The surface this nanobody covers on UPF0738 protein AV649_00535, from Bacillaceae, is a stretch of β-sheet with neighbouring helices and loops. It mixes aliphatic side chains and tyrosines with several acidic residues.

Target sequence: MRKVIQFHKTSVENGVLILHTEQDDLLSGIQAAGQIIADSDRFAFVYLAENEEEYVYLYLEEPMWQDLKSALEKGMPVMARGTERTLELHQFQEELQYLVENIQGNGNYGDEMVAKVEAVFFH

Starting nanobody: QVQLQESGGGLVQPGSSLRLSCAASGFDLDDYLMHWVRQAPGKGPEWVSIITGEIGATNYATSVKGRFSISRDNPSKTLYLQMNSLRPEDSAVYYCARDSPGAKGYPRSGGYSYRGQGTQVTVSS

The two are predicted to dock like this:
């Protein structure tokens, strides 16, 4: 069974984008893996994290994409925060930029995913 | 034991299509990140594409954008790379590779736990 972290809100603190979660059990045991991939079926970007045994998928769903765009434009670090821990999502800007450029105009991701990404990140 | 065996390469003309297969044994395909990587003569390894385990999330190298598609069939334990609109610069040995949790590598860096022996793709007129 895959392990998923979802975020219920975002905020900007001292030039850092904070993604807030209540899933402290998953957050406390992982390291950021520095990769972002696309889940076209759920219209999400997925930041990869891991522990010694398995991957943990940090879901960056469509409602937060405008905040992600703003963070990308301003070069803001991005962090995942629970009640006990904050985890820096290193390589975030590089990986997100690479991914959205890969999706732009690319039917391999499906027409709806492409249209949604283009609407937010490219106009 | 973990084994990966690539097949489906060949000599084709520019503009042709090929579908590469990677037969996996010794593990469940949906538990791991799987990659295609290629290596042309005299060059280092070049990452091509990734597909994640159960969620099926993907990414592609910009050099193959819009032309290649990665997929998998979990019942047959087979990973695929559909390659369309082939160009001479796509000529390389293509490897499938398994990534493991805790391995230190990005999909574009080539730090994989296991890979097969490869299949040759040659695009030439």
């Amino acid at each position: 069974m895959r392990k998923v972290i979802q975020f219920h809100k975002t905020s900007v603190e001292n030039g850092v984008l904070i993604l807030h979660t209540e899933q402290d059990d998953l957050l406390s045991g992982i390291q950021a893996a520095g990769q972002i991939i696309a889940d076209s079926d759920r219209f999400a970007f997925v930041y990869l994290a891991e522990n010694e045994e398995e991957y943990v998928y940090l879901y960056l769903e469509e409602p937060m994409w405008q905040d992600l765009k703003s963070a990308l434009e301003k070069g803001m670090p991005v962090m995942a925060r629970g009640t006990e821990r904050t985890l820096e999502l290193h390589q975030f800007q590089e990986e997100l930029q690479y991914l959205v450029e890969n999706i732009q105009g690319n039917g391999n991701y499906g027409d709806e995913m492409v249209a949604k990404v283009e609407a937010v990140f490219f106009h | 034991q973990v084994q990966l065996q690539e097949s489906g390469g060949g000599l084709v003309q520019p503009g042709s299509s090929l579908r590469l297969s990677c037969a996996a044994s010794g593990f469940d395909l949906d538990d791991y990140l799987m990659h295609w990587v290629r290596q042309a003569p005299g060059k280092g390894p070049e990452w091509v594409s990734i597909i994640t385990g159960e969620i099926g999330a993907t990414n592609y190298a910009t050099s193959v954008k819009g032309r290649f598609s990665i997929s998998r069939d979990n019942p047959s334990k087979t990973l695929y790379l559909q390659m369309n609109s082939l160009r001479p610069e796509d000529s390389a040995v293509y490897y499938c590779a398994r990534d493991s949790p805790g391995a230190k590598g990005y999909p574009r860096s080539g730090g994989y736990s296991y890979r097969g022996q490869g299949t040759q793709v040659t695009v030439s007129s």

All structures and binding effects here are computed, and none is measured. Numbering runs sequentially along each chain, without an antibody scheme. Each round mutates the parent, the best design so far, and residues belong to the binder unless marked as the target's.

Round 1 puts glutamine in place of Gly105 and tryptophan in place of Arg108, both in CDR3. This variant is predicted to bind less strongly than the parent. Arg108 forms a salt bridge with target Glu95 and rests against target Tyr98, and tryptophan cannot supply that charge. This may explain the loss, but the variant cannot be placed reliably on the target.

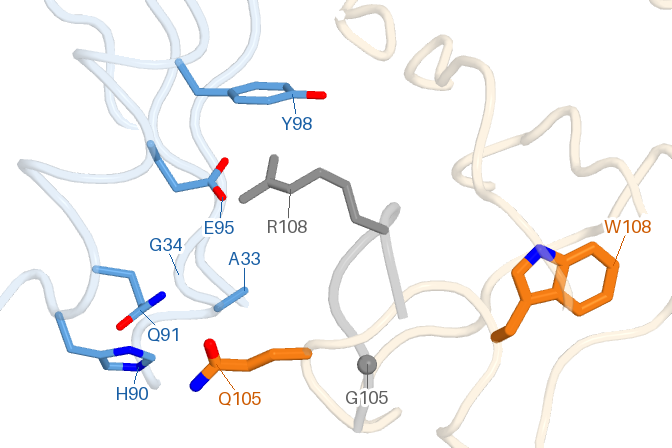
Glutamine in place of Gly105 and tryptophan in place of Arg108 near target Glu95 and Tyr98, with old side chains gray, new ones orange and target residues blue. In every panel, a dashed line is a polar contact in that particular model; the description keeps to bonds found in a majority of the models.

Round 2 puts asparagine in place of Ser100 in CDR3. Predicted binding rises, and the mutation is kept. A backbone hydrogen bond to target Tyr55 gives way to faint contact with target Glu50 and Tyr55, which hardly explains the gain. The benefit may be indirect, as Ile55 now meets target Tyr59 and Asn59 meets target Leu99.

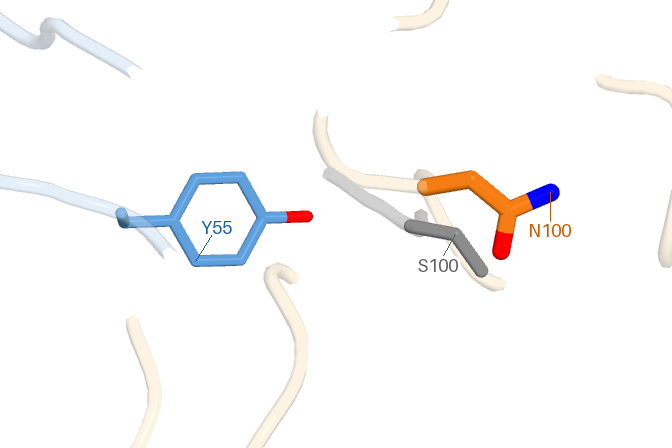
Asparagine in place of Ser100, beside target Tyr55.

Round 3 combines lysine in place of Thr58 in CDR2 with aspartate in place of Asn100 and asparagine in place of Tyr106 in CDR3. This binder is predicted to outbind the parent by a wide margin and replaces it. Position 58 keeps its backbone pairing with target Ala38, and Asp100 only grazes target Tyr55. Asn106 hydrogen-bonds to target Glu95, where tyrosine had no steady partner. That bond plausibly helps, despite some lost contacts with the same helix, though no mutation is isolated.

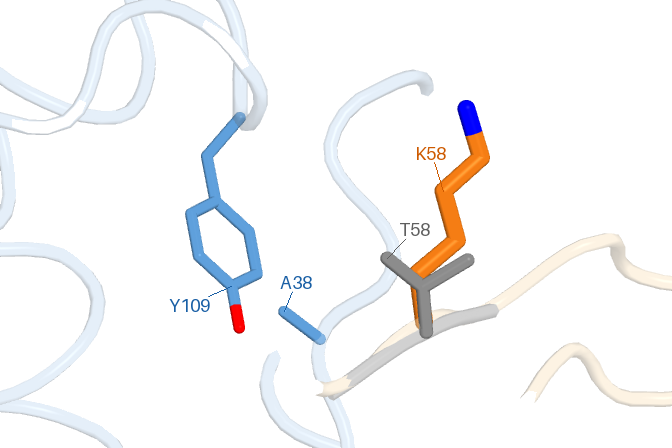
Lysine in place of Thr58, with target Ala38 and Tyr109.

Round 4 brings isoleucine in place of Thr52 in CDR2 and arginine in place of Asp99 in CDR3. The modelled variant binds more strongly, and both mutations carry forward. Ile52 lies against target Ile37 and Tyr57, as threonine did, and may suit them better by being more hydrophobic. Arg99 retains the backbone bond to target Tyr55, and its positive charge probably suits the acidic surroundings. Glu54 also gains a hydrogen bond to target Tyr57, and Asn59 one to the backbone of target Ala38.

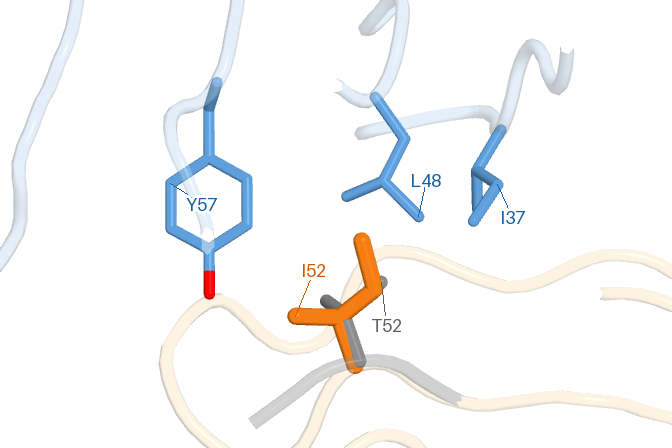
Isoleucine in place of Thr52, with target Ile37, Leu48 and Tyr57.

Round 5 puts isoleucine in place of Leu33, leucine in place of Ile52, and methionine in place of both Glu54 and Asp100, spanning all three CDRs. Computed binding drops sharply, so the parent stays. Positions 33 and 52 keep their hydrophobic partners. Met54, however, loses hydrogen bonds to target Arg2 and Tyr57, and Met100 loses the parent's backbone bond to target Tyr55. These polar losses are the likelier cause.

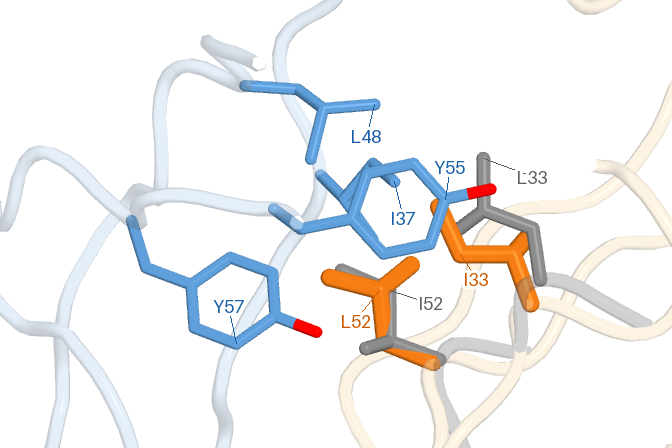
Leucine in place of Ile52 and isoleucine in place of Leu33, with target Ile37, Leu48, Tyr55 and Tyr57.

Round 6 tries isoleucine in place of Leu29 in CDR1, with leucine in place of Ala103 and arginine in place of Ser109 in CDR3. This binder is expected to roughly match the parent and is not kept. Positions 29 and 109 have no steady contact before or after, and either residue at 103 only brushes target Glu50.

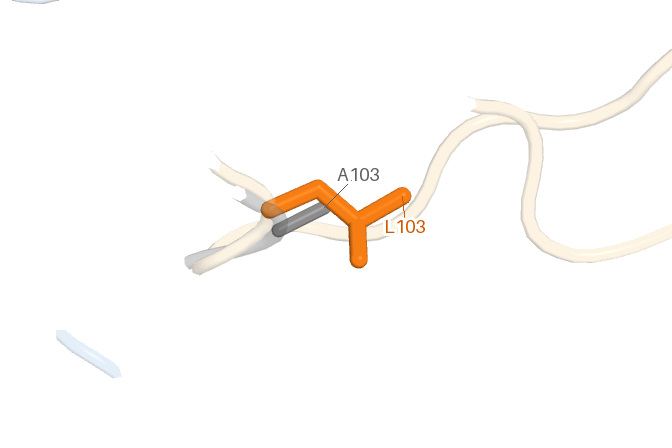
Leucine in place of Ala103, with no target residue close enough to draw.

Round 7 puts valine in place of both Gly53 and Ile55 in CDR2, threonine in place of Pro107 and arginine in place of Ser109. The variant is predicted to bind more strongly and becomes the parent. Proline simply rested on target Gln35, whereas threonine, with a free amide and a hydroxyl, adds backbone and side-chain hydrogen bonds. Neighbouring Asn106 gains bonds to the backbone of target Ala33 and Gly34. This network may outweigh the packing that the shorter Val55 gives up on target Arg2, Val46, Tyr57 and Tyr59. Val53 and Arg109 make no steady contact.

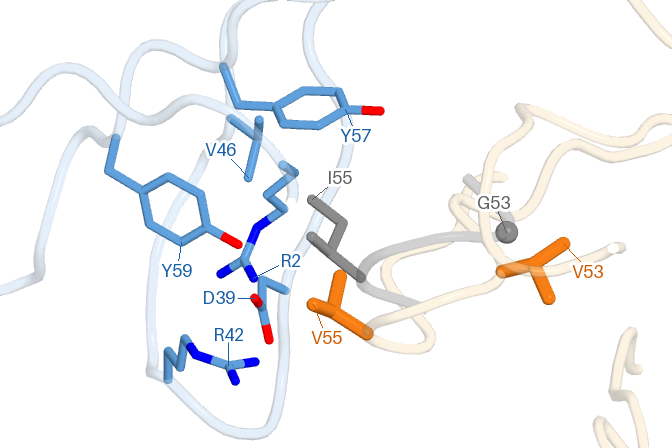
Valine in place of Ile55 and Gly53, with target Arg2, Val46, Tyr57 and Tyr59.

Round 8 puts tyrosine in place of Pro101 in CDR3. Predicted binding falls, and proline stays. Both residues lie against target Glu53, Glu54 and Tyr55, but with tyrosine, Gly102 and Asn106 lose backbone bonds to target Glu50 and Ala33, respectively. Proline's rigid ring may hold the loop in shape for those bonds.

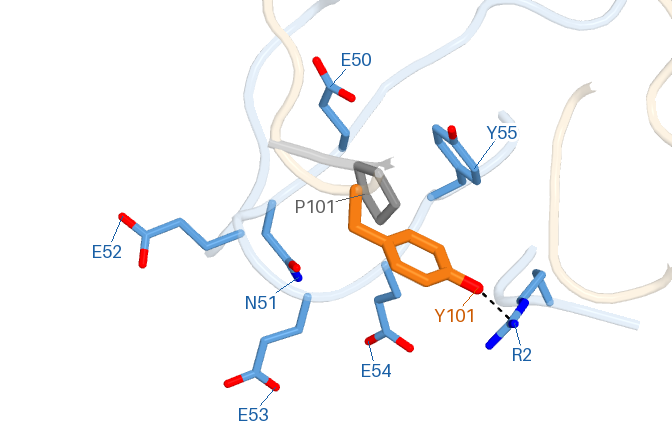
Tyrosine in place of Pro101, with target Glu53, Glu54 and Tyr55.

Round 9 pairs serine in place of Ala57 in CDR2 with alanine in place of Thr107. This binder is predicted to underperform the parent and is set aside. Serine adds a hydrogen bond to target Asp39, while Ala107 keeps only the backbone bond to target Gln35. Losing threonine's hydroxyl and packing may cost more than serine returns.

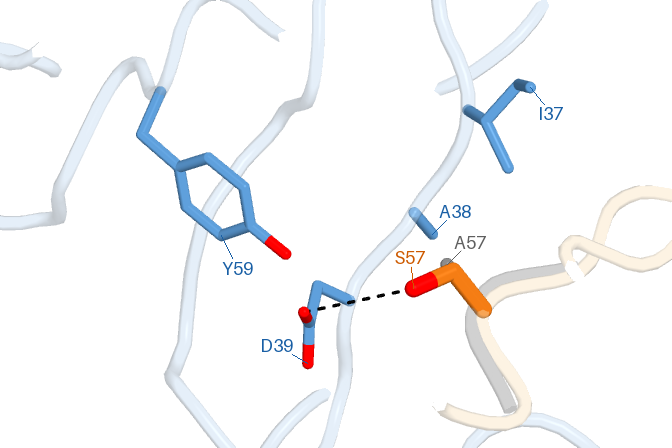
Serine in place of Ala57, with target Ile37, Ala38 and Asp39.

Round 10 has tyrosine in place of Asp100 and proline in place of Asn106. The modelled variant binds less strongly, leaving the parent unchanged. Tyr100 loses the backbone bond to target Tyr55. Proline, which cannot donate hydrogen bonds, gives up asparagine's links to target Ala33, Gly34 and Glu95. Either loss could account for the result.

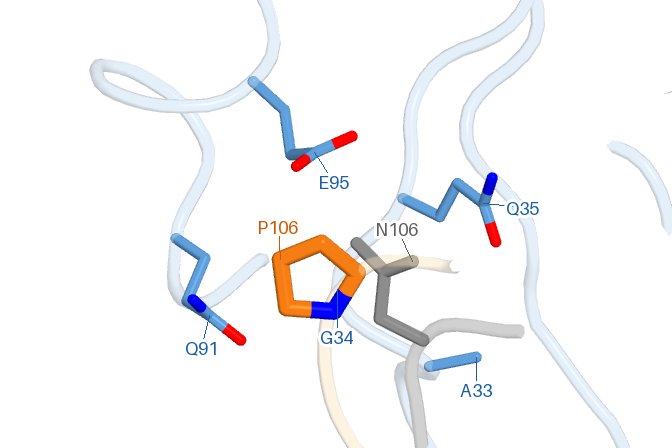
Proline in place of Asn106, with target Ala33, Gly34, Gln35 and Glu95.

Round 11 tests isoleucine in place of Leu33 alone. Computed binding stays about level, and leucine is retained. Both isomers sit against target Leu48 and Tyr55, and isoleucine also reaches target Tyr57 without evident benefit. This suggests that the drop in round 5 involved the other mutations.

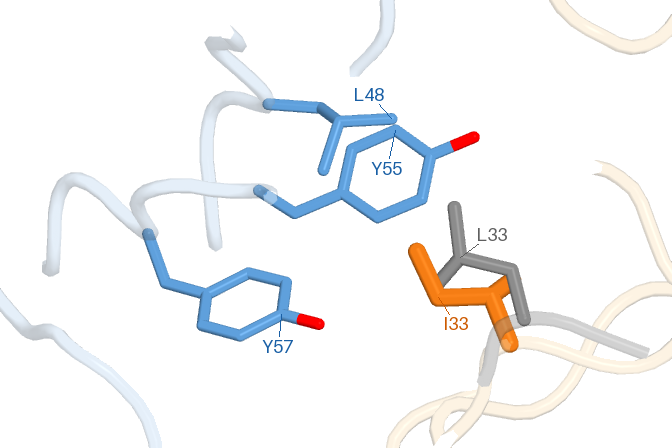
Isoleucine in place of Leu33, with target Leu48, Tyr55 and Tyr57.

Round 12 introduces proline in place of Leu33, glutamate in place of Arg99, serine in place of Asn106 and histidine in place of Arg108. This binder is expected to fall far short of the parent and is dropped. The parent's salt bridges, from Arg99 to target Glu50 and from Arg108 to target Glu95, both disappear, and Glu99 may be repelled by the acidic surface. Ser106 holds no steady contact, and Pro33 no longer reaches target Leu48, so the damage is probably shared.

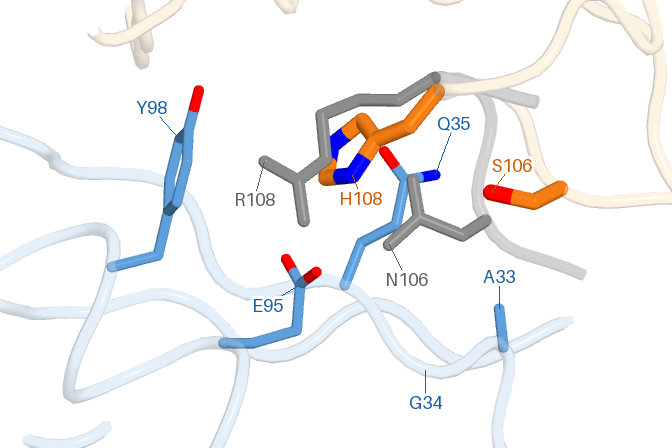
Histidine in place of Arg108 and serine in place of Asn106, with target Gln35, Glu95 and Tyr98.

Round 13 puts glycine in place of Lys104 in CDR3. The variant is predicted to bind about as strongly as the parent, which stays. This position bonds to target Glu50 through its backbone, and glycine does the same, so the lysine side chain appears dispensable.

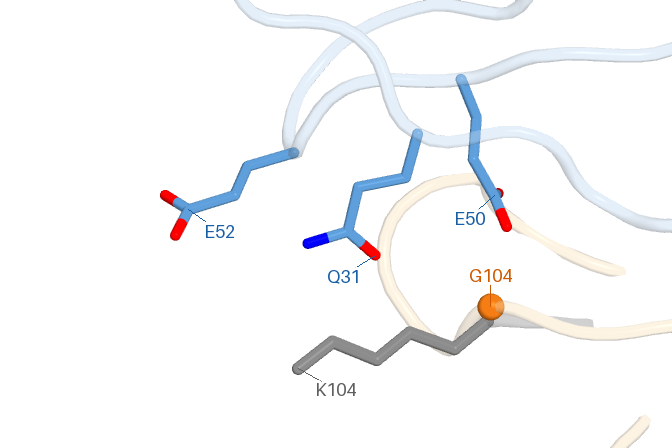
Glycine in place of Lys104, with target Gln31, Glu50 and Glu52.

Round 14 puts leucine in place of Lys58 and valine in place of Asn59 in CDR2, with tryptophan in place of both Arg99 and Pro101. Modelled binding drops steeply, and none is kept. There is new packing on target Ile37, Glu52, Leu99 and Tyr109. However, Lys58 and Asn59 had hydrogen-bonded to the target backbone at Asn108 and Ile36, and those bonds go, along with the salt bridge to target Glu50. Added hydrophobic contact seems a poor substitute for these polar pairings.

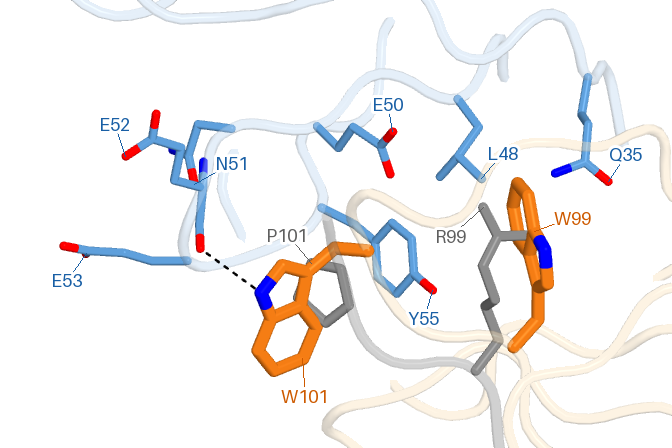
Tryptophan in place of Pro101 and Arg99, with target Glu50, Glu52, Glu53 and Tyr55.

Round 15 combines tryptophan in place of Lys58, methionine in place of Asn59, isoleucine in place of Arg99 and histidine in place of Arg108. This binder is predicted to trail the parent by a long way and is discarded. Trp58 preserves lysine's hydrogen bonds and adds packing, while Met59 trades its bond to target Ile36 for contact with target Ile37, Tyr98, Leu99 and Tyr109. Both arginine salt bridges vanish, which probably outweighs the extra packing.

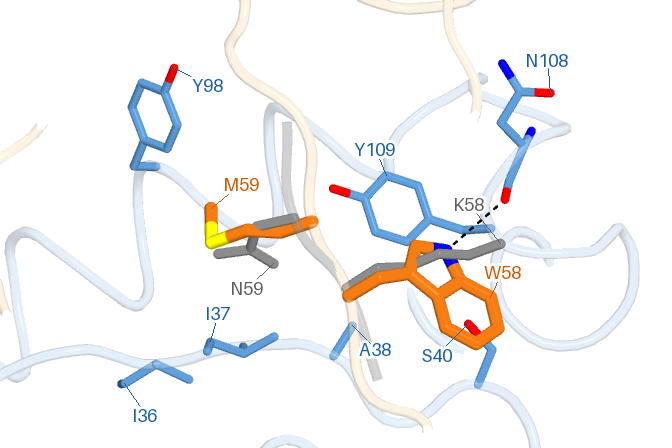
Methionine in place of Asn59 and tryptophan in place of Lys58, with target Ile36, Ile37, Tyr98 and Tyr109.

Round 16 has isoleucine in place of Leu29, serine in place of Asn106 and histidine in place of Arg108. The variant is computed to bind less strongly, so the parent stands. Position 29 still has no steady partner. Ser106 loses asparagine's contacts, and His108 settles on target Gln35, leaving neither bonded to target Glu95. Thr107 also loses part of its hold on target Gln35, suggesting that this stretch of CDR3 works as a unit.

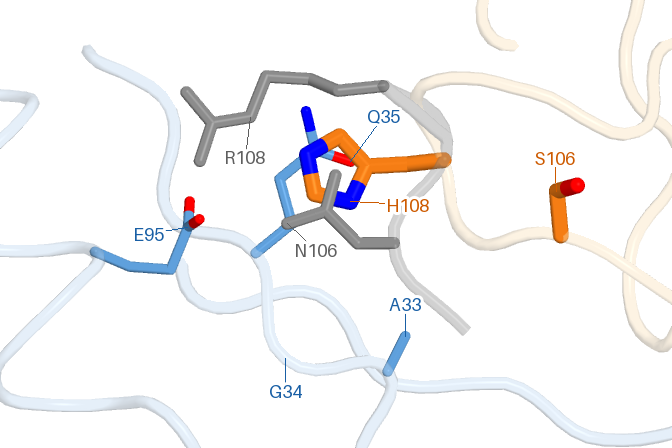
Histidine in place of Arg108 and serine in place of Asn106 near target Gln35 and Glu95, with the parent laid onto the new pose.

The best design is the one from round 7, predicted to bind far more strongly than the start, with a confidently modelled interface. It differs from the start by Ile52, Val53, Val55, Lys58, Arg99, Asp100, Asn106, Thr107 and Arg109.

Final sequence: QVQLQESGGGLVQPGSSLRLSCAASGFDLDDYLMHWVRQAPGKGPEWVSIIIVEVGAKNYATSVKGRFSISRDNPSKTLYLQMNSLRPEDSAVYYCARRDPGAKGNTRRGGYSYRGQGTQVTVSS

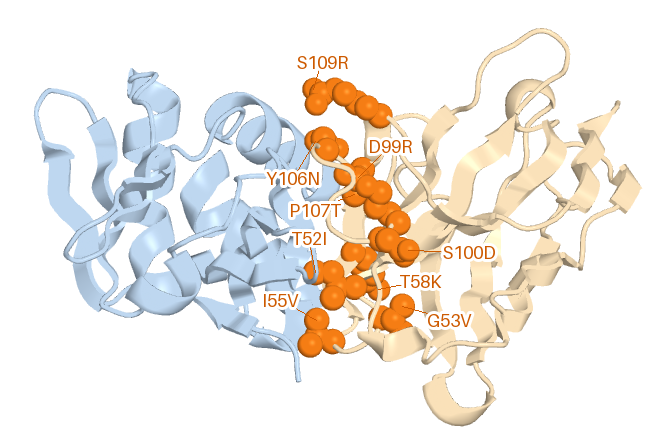
The final complex, with the target pale blue, the binder pale orange and side chains that differ from the start as orange spheres.

The predictions favor a CDR3 that answers the target's acidic residues and exposed backbone. That means arginines at 99 and 108 for target Glu50 and Glu95, asparagine at 106 and threonine at 107 to hydrogen-bond along target Ala33 to Gln35, and proline at 101. They also favor aliphatic side chains at 33 and 52 over the target's hydrophobic sheet, backbone pairing from 58 to target Ala38, and asparagine at 59. Framework residues Tyr60, Thr62 and Lys65 contact the target between Tyr98 and Tyr109 but are untested, while positions 29, 103, 104 and 109 appear tolerant of the mutations tried.

Most of these preferences come from grouped mutations and remain inferences. With that caution, the predictions argue against removing Arg99 or Arg108, putting a bulky aromatic at 101, or exchanging well-placed hydrogen bonds for hydrophobic bulk.